Q: What is the target, and where does the binder sit?

A: It is a ketosteroid isomerase-like protein from Sphingobacterium. The site draws on helices, strands and loops, and mixes aromatic and aliphatic side chains with polar and charged ones. All structures and binding effects here come from prediction rather than measurement.

Q: The target sequence is: MENQIENQIAEVLKGYALAINDAQTASIAAFYSEEGLFMPEGFKTLTKQDLSPEKSSNFLRKTDFKIEYTIEKIEVEENFAFVSATAKTSKKESATNDAVMKQTRDLFVLRKEEGSWKIYRYIFNNSTSHII

The starting design, a 94-residue minibinder, is: GFSFLRGLSPREQRRTLRRILRRMLRFLLLVVLLDRGEENAEEEAEEEAEEAEDIDELAAAIRKAKKFVNVFVIALGLKAMGGPPEVVRYYFNN

The two are predicted to dock like this:
């Protein structure tokens, strides 16, 4: 039972990554609860409404943007799931044609809503020190 | 002041901050130009980002450019681009 639930949660995050990797930005908000919050490091907190822009983004396509999640732990408590993950992101610098790679530590809280798991809270921070 | 600049001379602090802000501006301009379908978007973004001379000009250009950028794409791009969180928070968040 718990393994089946954990597989459902993992599939939601895989679908979320696929939506980003295919530059389907219009579908991103559908992964979130109505009260869902996205808290990217160093940026303002974004609501589900902030994630619903209808414009497609040529930036993601032209830079070959990719994100890949590695799930470290899933803890399920009734209608909530707490997912510890890391993410690797890459994009291509067109001037050099080099891939730029980054790694983050990610926490998702998912909430089961009407039979499906939605992102309720998503926060990440960079796991690499920056030279300033 | 920003903590990541601690230990640098005032001249070095200004130089470092200008470099960081120019990278941020180039990123925003690249997003704008790619969304418009420009073929030479990266070269144009680099040229336009170099036109701003000092920190105040760079900050004003960033403020102007971000009005035309999808905020979700900014957040994703910053995840991939990196940058000092203190500077990103100060200049991108309103």
């Amino acid at each position: 039972m718990e393994n089946q639930i954990e597989n459902q949660i993992a599939e939601v995050l895989k679908g979320y990554a696929l939506a980003i990797n295919d530059a389907q930005t219009a579908s991103i908000a559908a992964f979130y609860s109505e009260e869902g919050l996205f808290m990217p490091e160093g940026f303002k907190t974004l609501t589900k409404q902030d994630l619903s822009p209808e414009k497609s983004s040529n930036f993601l396509r032209k830079t070959d943007f990719k994100i890949e999640y590695t799930i470290e732990k899933i803890e399920v408590e009734e209608n909530f799931a707490f997912v510890s993950a890391t993410a690797k992101t890459s994009k291509k610098e067109s001037a050099t044609n080099d891939a730029v790679m980054k790694q983050t530590r990610d926490l998702f809280v998912l909430r089961k809503e009407e039979g499906s798991w939605k992102i309720y809270r998503y926060i990440f921070n960079n796991s690499t020190s920056h030279i300033i | 002041g920003f903590s990541f600049l601690r230990g640098l001379s005032p001249r070095e602090q200004r130089r470092t901050l200008r470099r960081i802000l120019r990278r941020m501006l180039r990123f925003l301009l690249l997003v704008v130009l790619l969304d418009r379908g420009e073929e030479n978007a990266e070269e144009e973004a680099e040229e336009e980002a170099e036109e701003a001379e000092d920190i105040d000009e760079l900050a004003a250009a960033i403020r102007k450019a971000k009005k035309f950028v999808n905020v979700f794409v900014i957040a994703l791009g910053l995840k991939a681009m990196g940058g000092p969180p203190e500077v990103v928070r100060y200049y991108f968040n309103n």

How do they meet?

A: Binder helix 4 lies across the site, helix 1 rests on target Phe59, and helix 5 runs beside the target loop from Glu41 to Lys44. Each variant is compared with the template, the best design up to that point.

Q: What does Leu34His/Glu42Asn/Asn93Ser do to the binder?

A: Predicted affinity decreases sharply. In the template, Leu34 touches target Asn58, Phe59 and Lys62, Glu42 hydrogen-bonds to target Ser94, and Asn93 to the backbone of target Lys44. The variant has no reliable pose, and the loss cannot be assigned to one replacement.

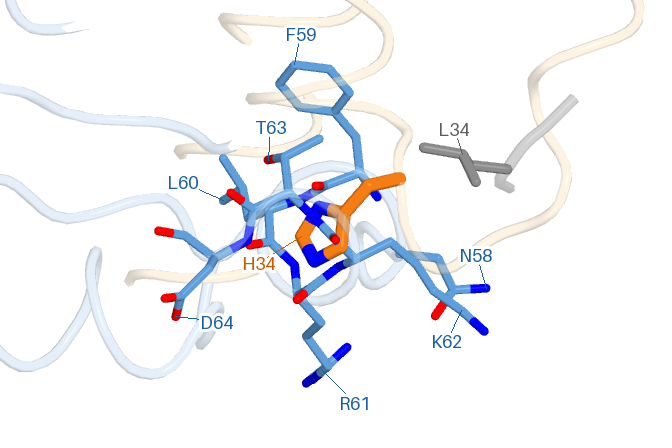
Leu34His is overlaid on the template pose near target Asn58, Phe59 and Lys62, with the old side chain gray, the new one orange and target residues blue. In every panel, a dashed line is a polar contact in that particular model; the description keeps to bonds found in a majority of the models.

Q: And Val31Ala, in helix 1?

A: It is a far better predicted binder and becomes the template. Both side chains touch target Phe59. Elsewhere, binder Val88 gains contact with target Phe43, and binder Asn93 a hydrogen bond to the backbone of target Gly42. The smaller residue may let this particular design settle differently.

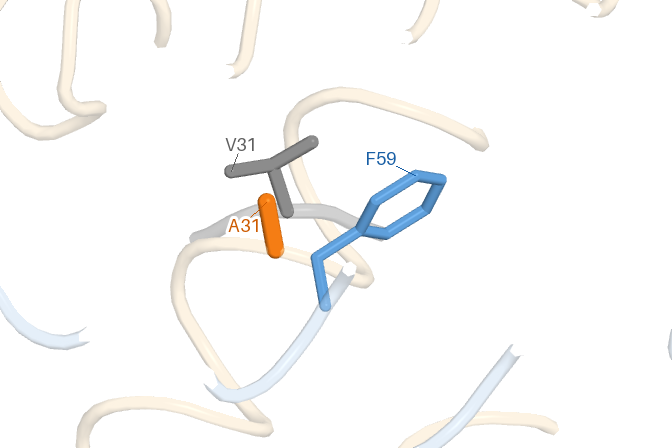
Val31Ala is shown beside target Phe59.

Q: What about Val73Ile, in helix 4?

A: The modelled interaction gets weaker, so valine stays. Either residue lies against target Phe59 and Leu60, and binder Lys79 even gains a hydrogen bond to target Tyr122. The contacts do not explain the decline.

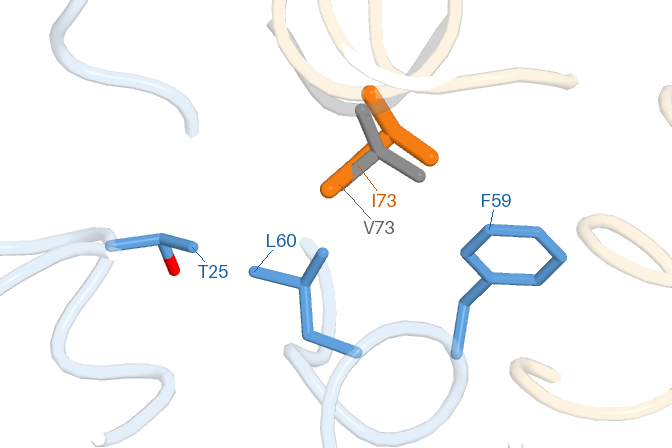
Val73Ile appears with target Thr25, Phe59 and Leu60.

Q: How does Lys79Arg/Pro85Glu/Asn93Trp fare?

A: It is a much poorer predicted binder. Arg79 adds a salt bridge to target Asp106 and a hydrogen bond to Tyr122, but leaves Ile67. Binder position 85 shifts from target Glu41 to Gly42. Trp93 loses asparagine's hydrogen bonds to the target backbone at Gly42 and Lys44, and binder Arg89 loses its backbone bond to Gly42. The losses along this loop may outweigh the gains.

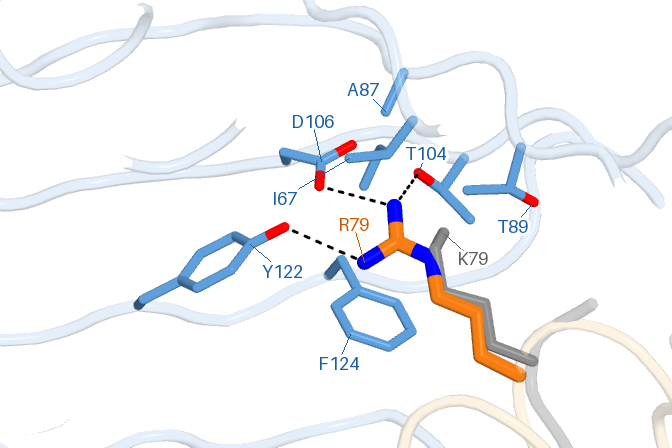
Lys79Arg is shown among target Ile67, Thr104, Asp106 and Tyr122.

Q: What happens with Met81Asp?

A: By the model, it is far less likely to bind. Met81, in helix 4, only grazes target Lys91 and Lys102, and the variant cannot be placed reliably. Aspartate's charge and low helix propensity might disturb the binder itself.

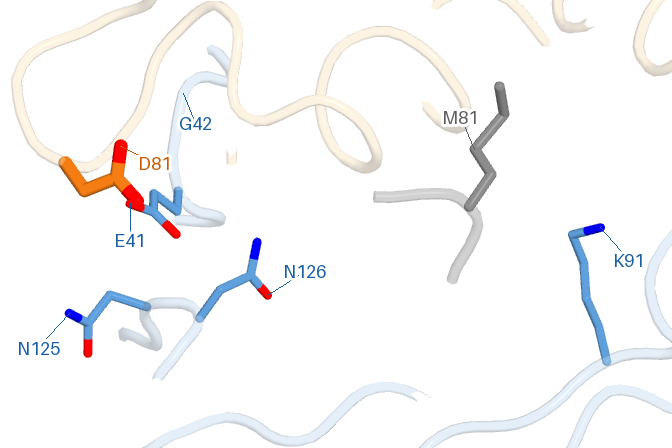
Met81Asp is overlaid on the template pose near target Glu41, Lys91 and Asn126.

Q: And Phe72Leu?

A: The replacement is predicted to be very harmful. Phe72 reaches from helix 4 into a hydrophobic cluster of target Ile20, Ile28, Phe38 and Leu51. No dependable pose emerges with leucine, which probably fills that space less well than the ring.

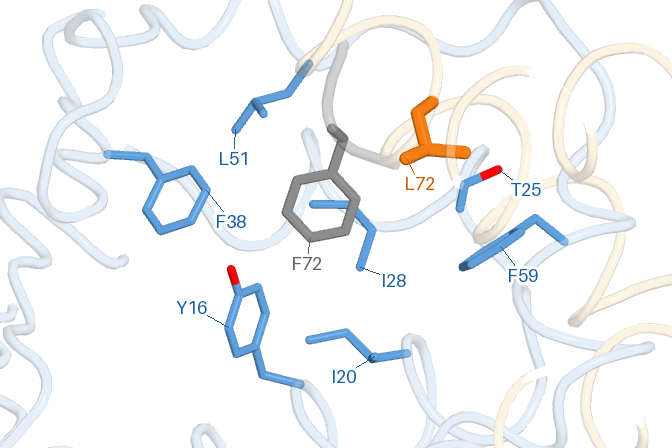
Phe72Leu is laid onto the template pose among target Ile20, Ile28, Phe38 and Leu51.

Q: What comes of Val71Leu/Val73Ile?

A: Predicted affinity decreases greatly. In the template, Val71 touches target Phe43 and Leu46, while Val73 touches target Phe59 and Leu60. Enlarging both might crowd helix 4, but the variant's placement is too uncertain to show this.

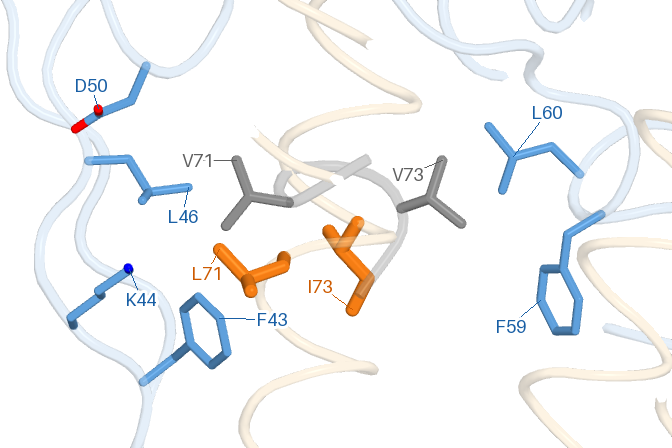
Val71Leu/Val73Ile is overlaid on the template pose by target Phe43, Leu46, Phe59 and Leu60.

Q: How about Arg26His/Phe72Ile?

A: The modelled interaction gets much weaker, with no trustworthy pose. Arg26, in helix 1, has no stable target contact, whereas Phe72 occupies the hydrophobic cluster. Losing the ring is a plausible cause, though either replacement could contribute.

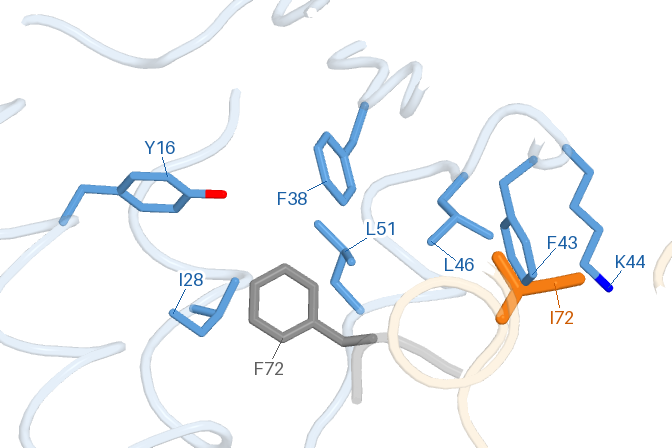
Phe72Ile is laid onto the template pose near target Ile28, Phe38 and Leu51.

Q: What does Leu34Gln/Ala75Met/Ala80His do?

A: It gives a far poorer predicted binder. In the template, Ala75 sits against target Pro40, and Ala80 against target Phe65 and Lys91. Larger residues may not fit there, and glutamine may suit target Phe59 less than leucine does. The pose is uncertain, and these effects cannot be separated.

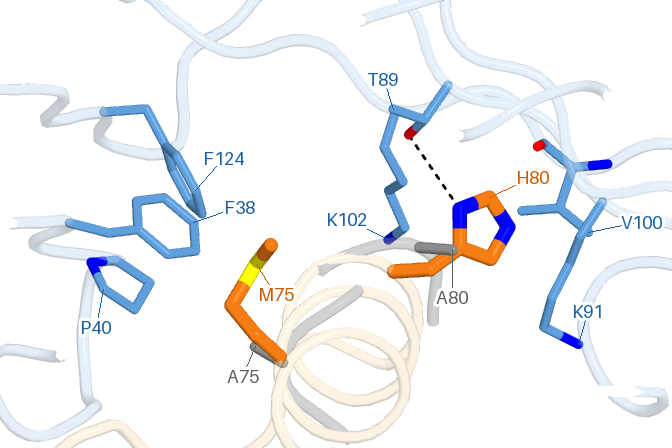
Ala75Met and Ala80His appear with target Phe38, Pro40, Thr89 and Lys91.

Q: And Asn93Asp, near the binder's C-terminus?

A: Predicted affinity decreases steeply. Aspartate keeps the hydrogen bond to the backbone of target Lys44, but loses the one to Gly42 and the contact with Phe43. Asparagine's side chain can donate hydrogen bonds as well as accept them, which may be what this loop needs.

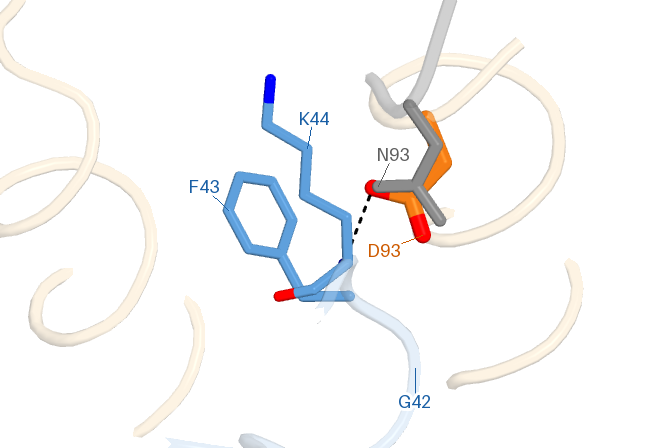
Asn93Asp is shown beside target Gly42, Phe43 and Lys44.

Q: What about Pro85Glu alone?

A: It is predicted to be strongly harmful. This helix 5 position moves from target Glu41 to Gly42. Binder Asn93 loses its hydrogen bond to Gly42, and binder Ala80 its contact with target Lys91. Repulsion from Glu41, or the loss of proline's rigidity, could be responsible.

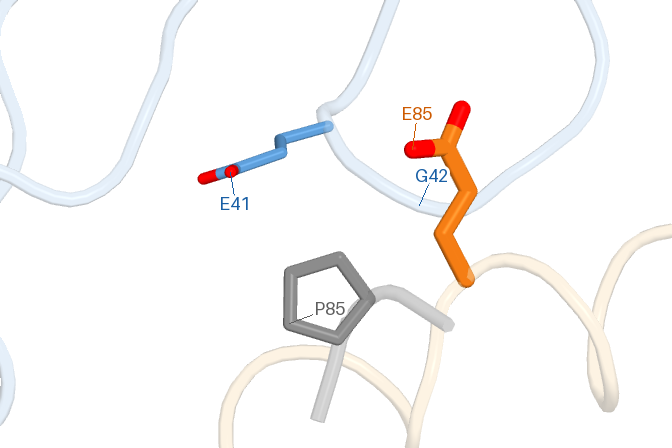
Pro85Glu appears with target Glu41 and Gly42.

Q: How does Arg26Asn fare?

A: It is much less likely to bind, by the model, and has no reliable pose. Arg26 makes no lasting target contact, so the interface offers no explanation. The result does caution against blaming Phe72Ile alone for the earlier pair's outcome.

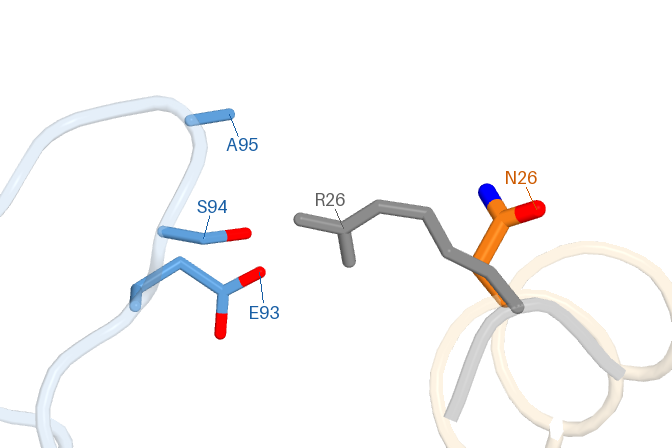
Arg26Asn is overlaid on the template pose near target Glu93, Ser94 and Ala95.

Q: What happens with Val71Pro/Gly83Ile?

A: Predicted affinity increases, and both replacements join Ala31 in the template. Pro71 keeps valine's contacts with target Phe43 and Leu46, while loop position 83 has no consistent contact before or after. Binder Arg23 gains a salt bridge to target Glu93 and binder Met81 settles against target Lys91, though binder Leu78 leaves Phe43. Proline may suit the start of helix 4, but neither replacement is tested alone.

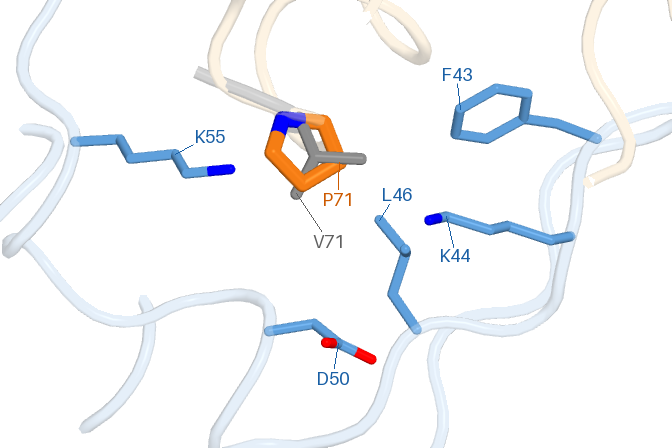
Val71Pro is shown with target Phe43, Lys44, Leu46 and Asp50.

Q: And Lys79Val?

A: It is a poorer predicted binder, so lysine stays. Lys79 extends from helix 4 to target Thr89, Thr104 and Phe124, hydrogen-bonding to Thr104. Valine keeps only Phe124, presumably because it is short and has no polar tip.

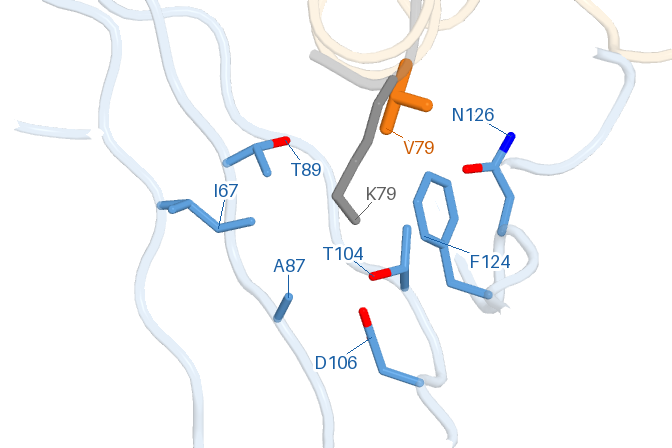
Lys79Val appears among target Thr89, Thr104, Asp106 and Phe124.

Q: What does Glu42Pro do, in helix 2?

A: It is predicted to be harmless, with no clear gain, and is not carried forward. Glu42 touches target Ser94 and hydrogen-bonds to the backbone of Ala95, whereas proline simply rests on Ala95. That bond seems to matter little.

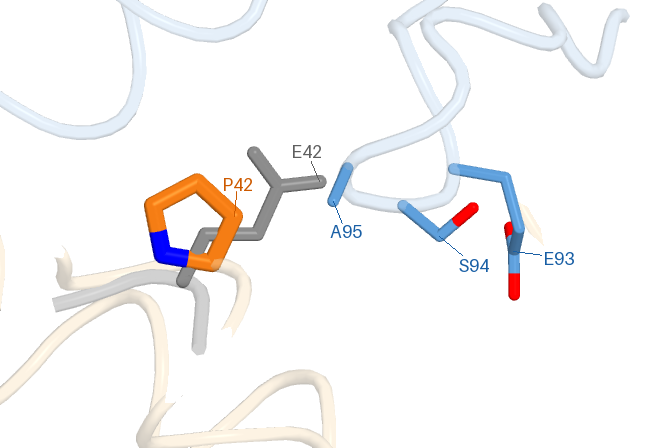
Glu42Pro is shown beside target Glu93, Ser94 and Ala95.

Q: How about Pro71Phe/Lys79Trp?

A: The modelled interaction gets far weaker, and no credible pose is found. Bulky rings replace the proline beside target Phe43 and Leu46 and the lysine that bonds to target Thr104. Crowding at either position is possible.

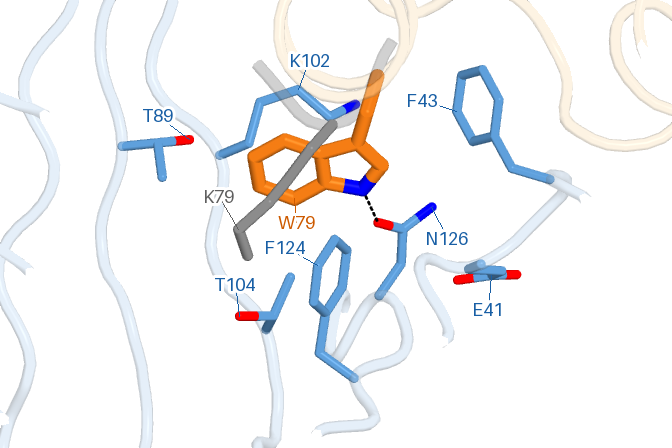
Lys79Trp appears with target Thr89, Thr104 and Phe124.

Q: And Ala31Val/Val73Ile/Tyr90Val?

A: This is a better predicted binder and becomes the template. Restored Val31 still touches target Phe59. Where Val73 touches only Phe59, Ile73 also reaches target Pro53, Ser56 and Leu60, and binder Pro71 adds target Lys44 and Asp50. Position 90, in helix 5, has no persistent target contact either way. The earlier single replacements favor Ala31 and Val73, so context seems to matter, and no one replacement can take the credit.

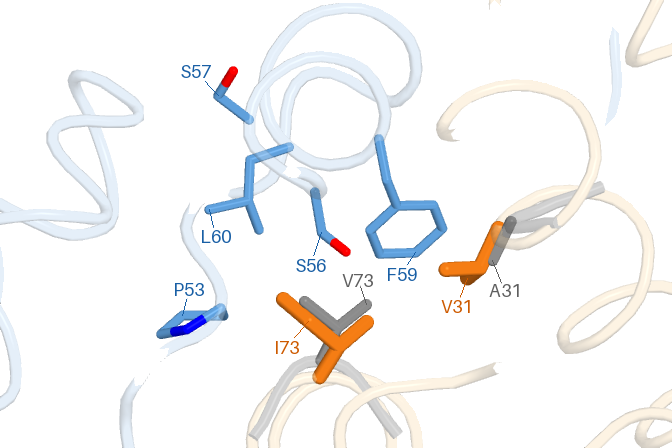
Ala31Val and Val73Ile are shown with target Pro53, Ser56, Phe59 and Leu60.

Q: Which design is best overall?

A: That last variant, a far better predicted binder than the start, from which it differs by Val71Pro/Val73Ile/Gly83Ile/Tyr90Val. Its modelled interface is confident, and its sequence is: GFSFLRGLSPREQRRTLRRILRRMLRFLLLVVLLDRGEENAEEEAEEEAEEAEDIDELAAAIRKAKKFVNPFIIALGLKAMGIPPEVVRVYFNN

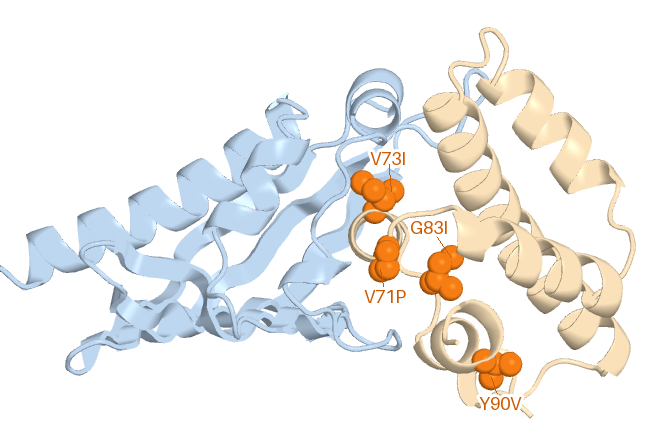
The final complex shows the target in pale blue and the binder in pale orange, with side chains that differ from the start as orange spheres.

Q: So what does this target want from a binder?

A: The predictions favor a largely hydrophobic helix 4, with phenylalanine at 72 for the cluster around target Phe38, lysine at 79 to reach target Thr104, a compact residue at 71, and probably alanines at 75 and 80. Nonpolar binder residues at 27, 30, 31, 34 and 73 cover target Phe59, with the best size at 31 and 73 depending on context. Along the target's Glu41 to Lys44 loop, they favor Pro85 and Asn93.

They disfavor acidic residues at binder positions 81, 85 and 93, a smaller aliphatic residue at 72, and paired large side chains at 71 and 79 or at 75 and 80. They also favor keeping Arg26, although it has no steady hold on the target.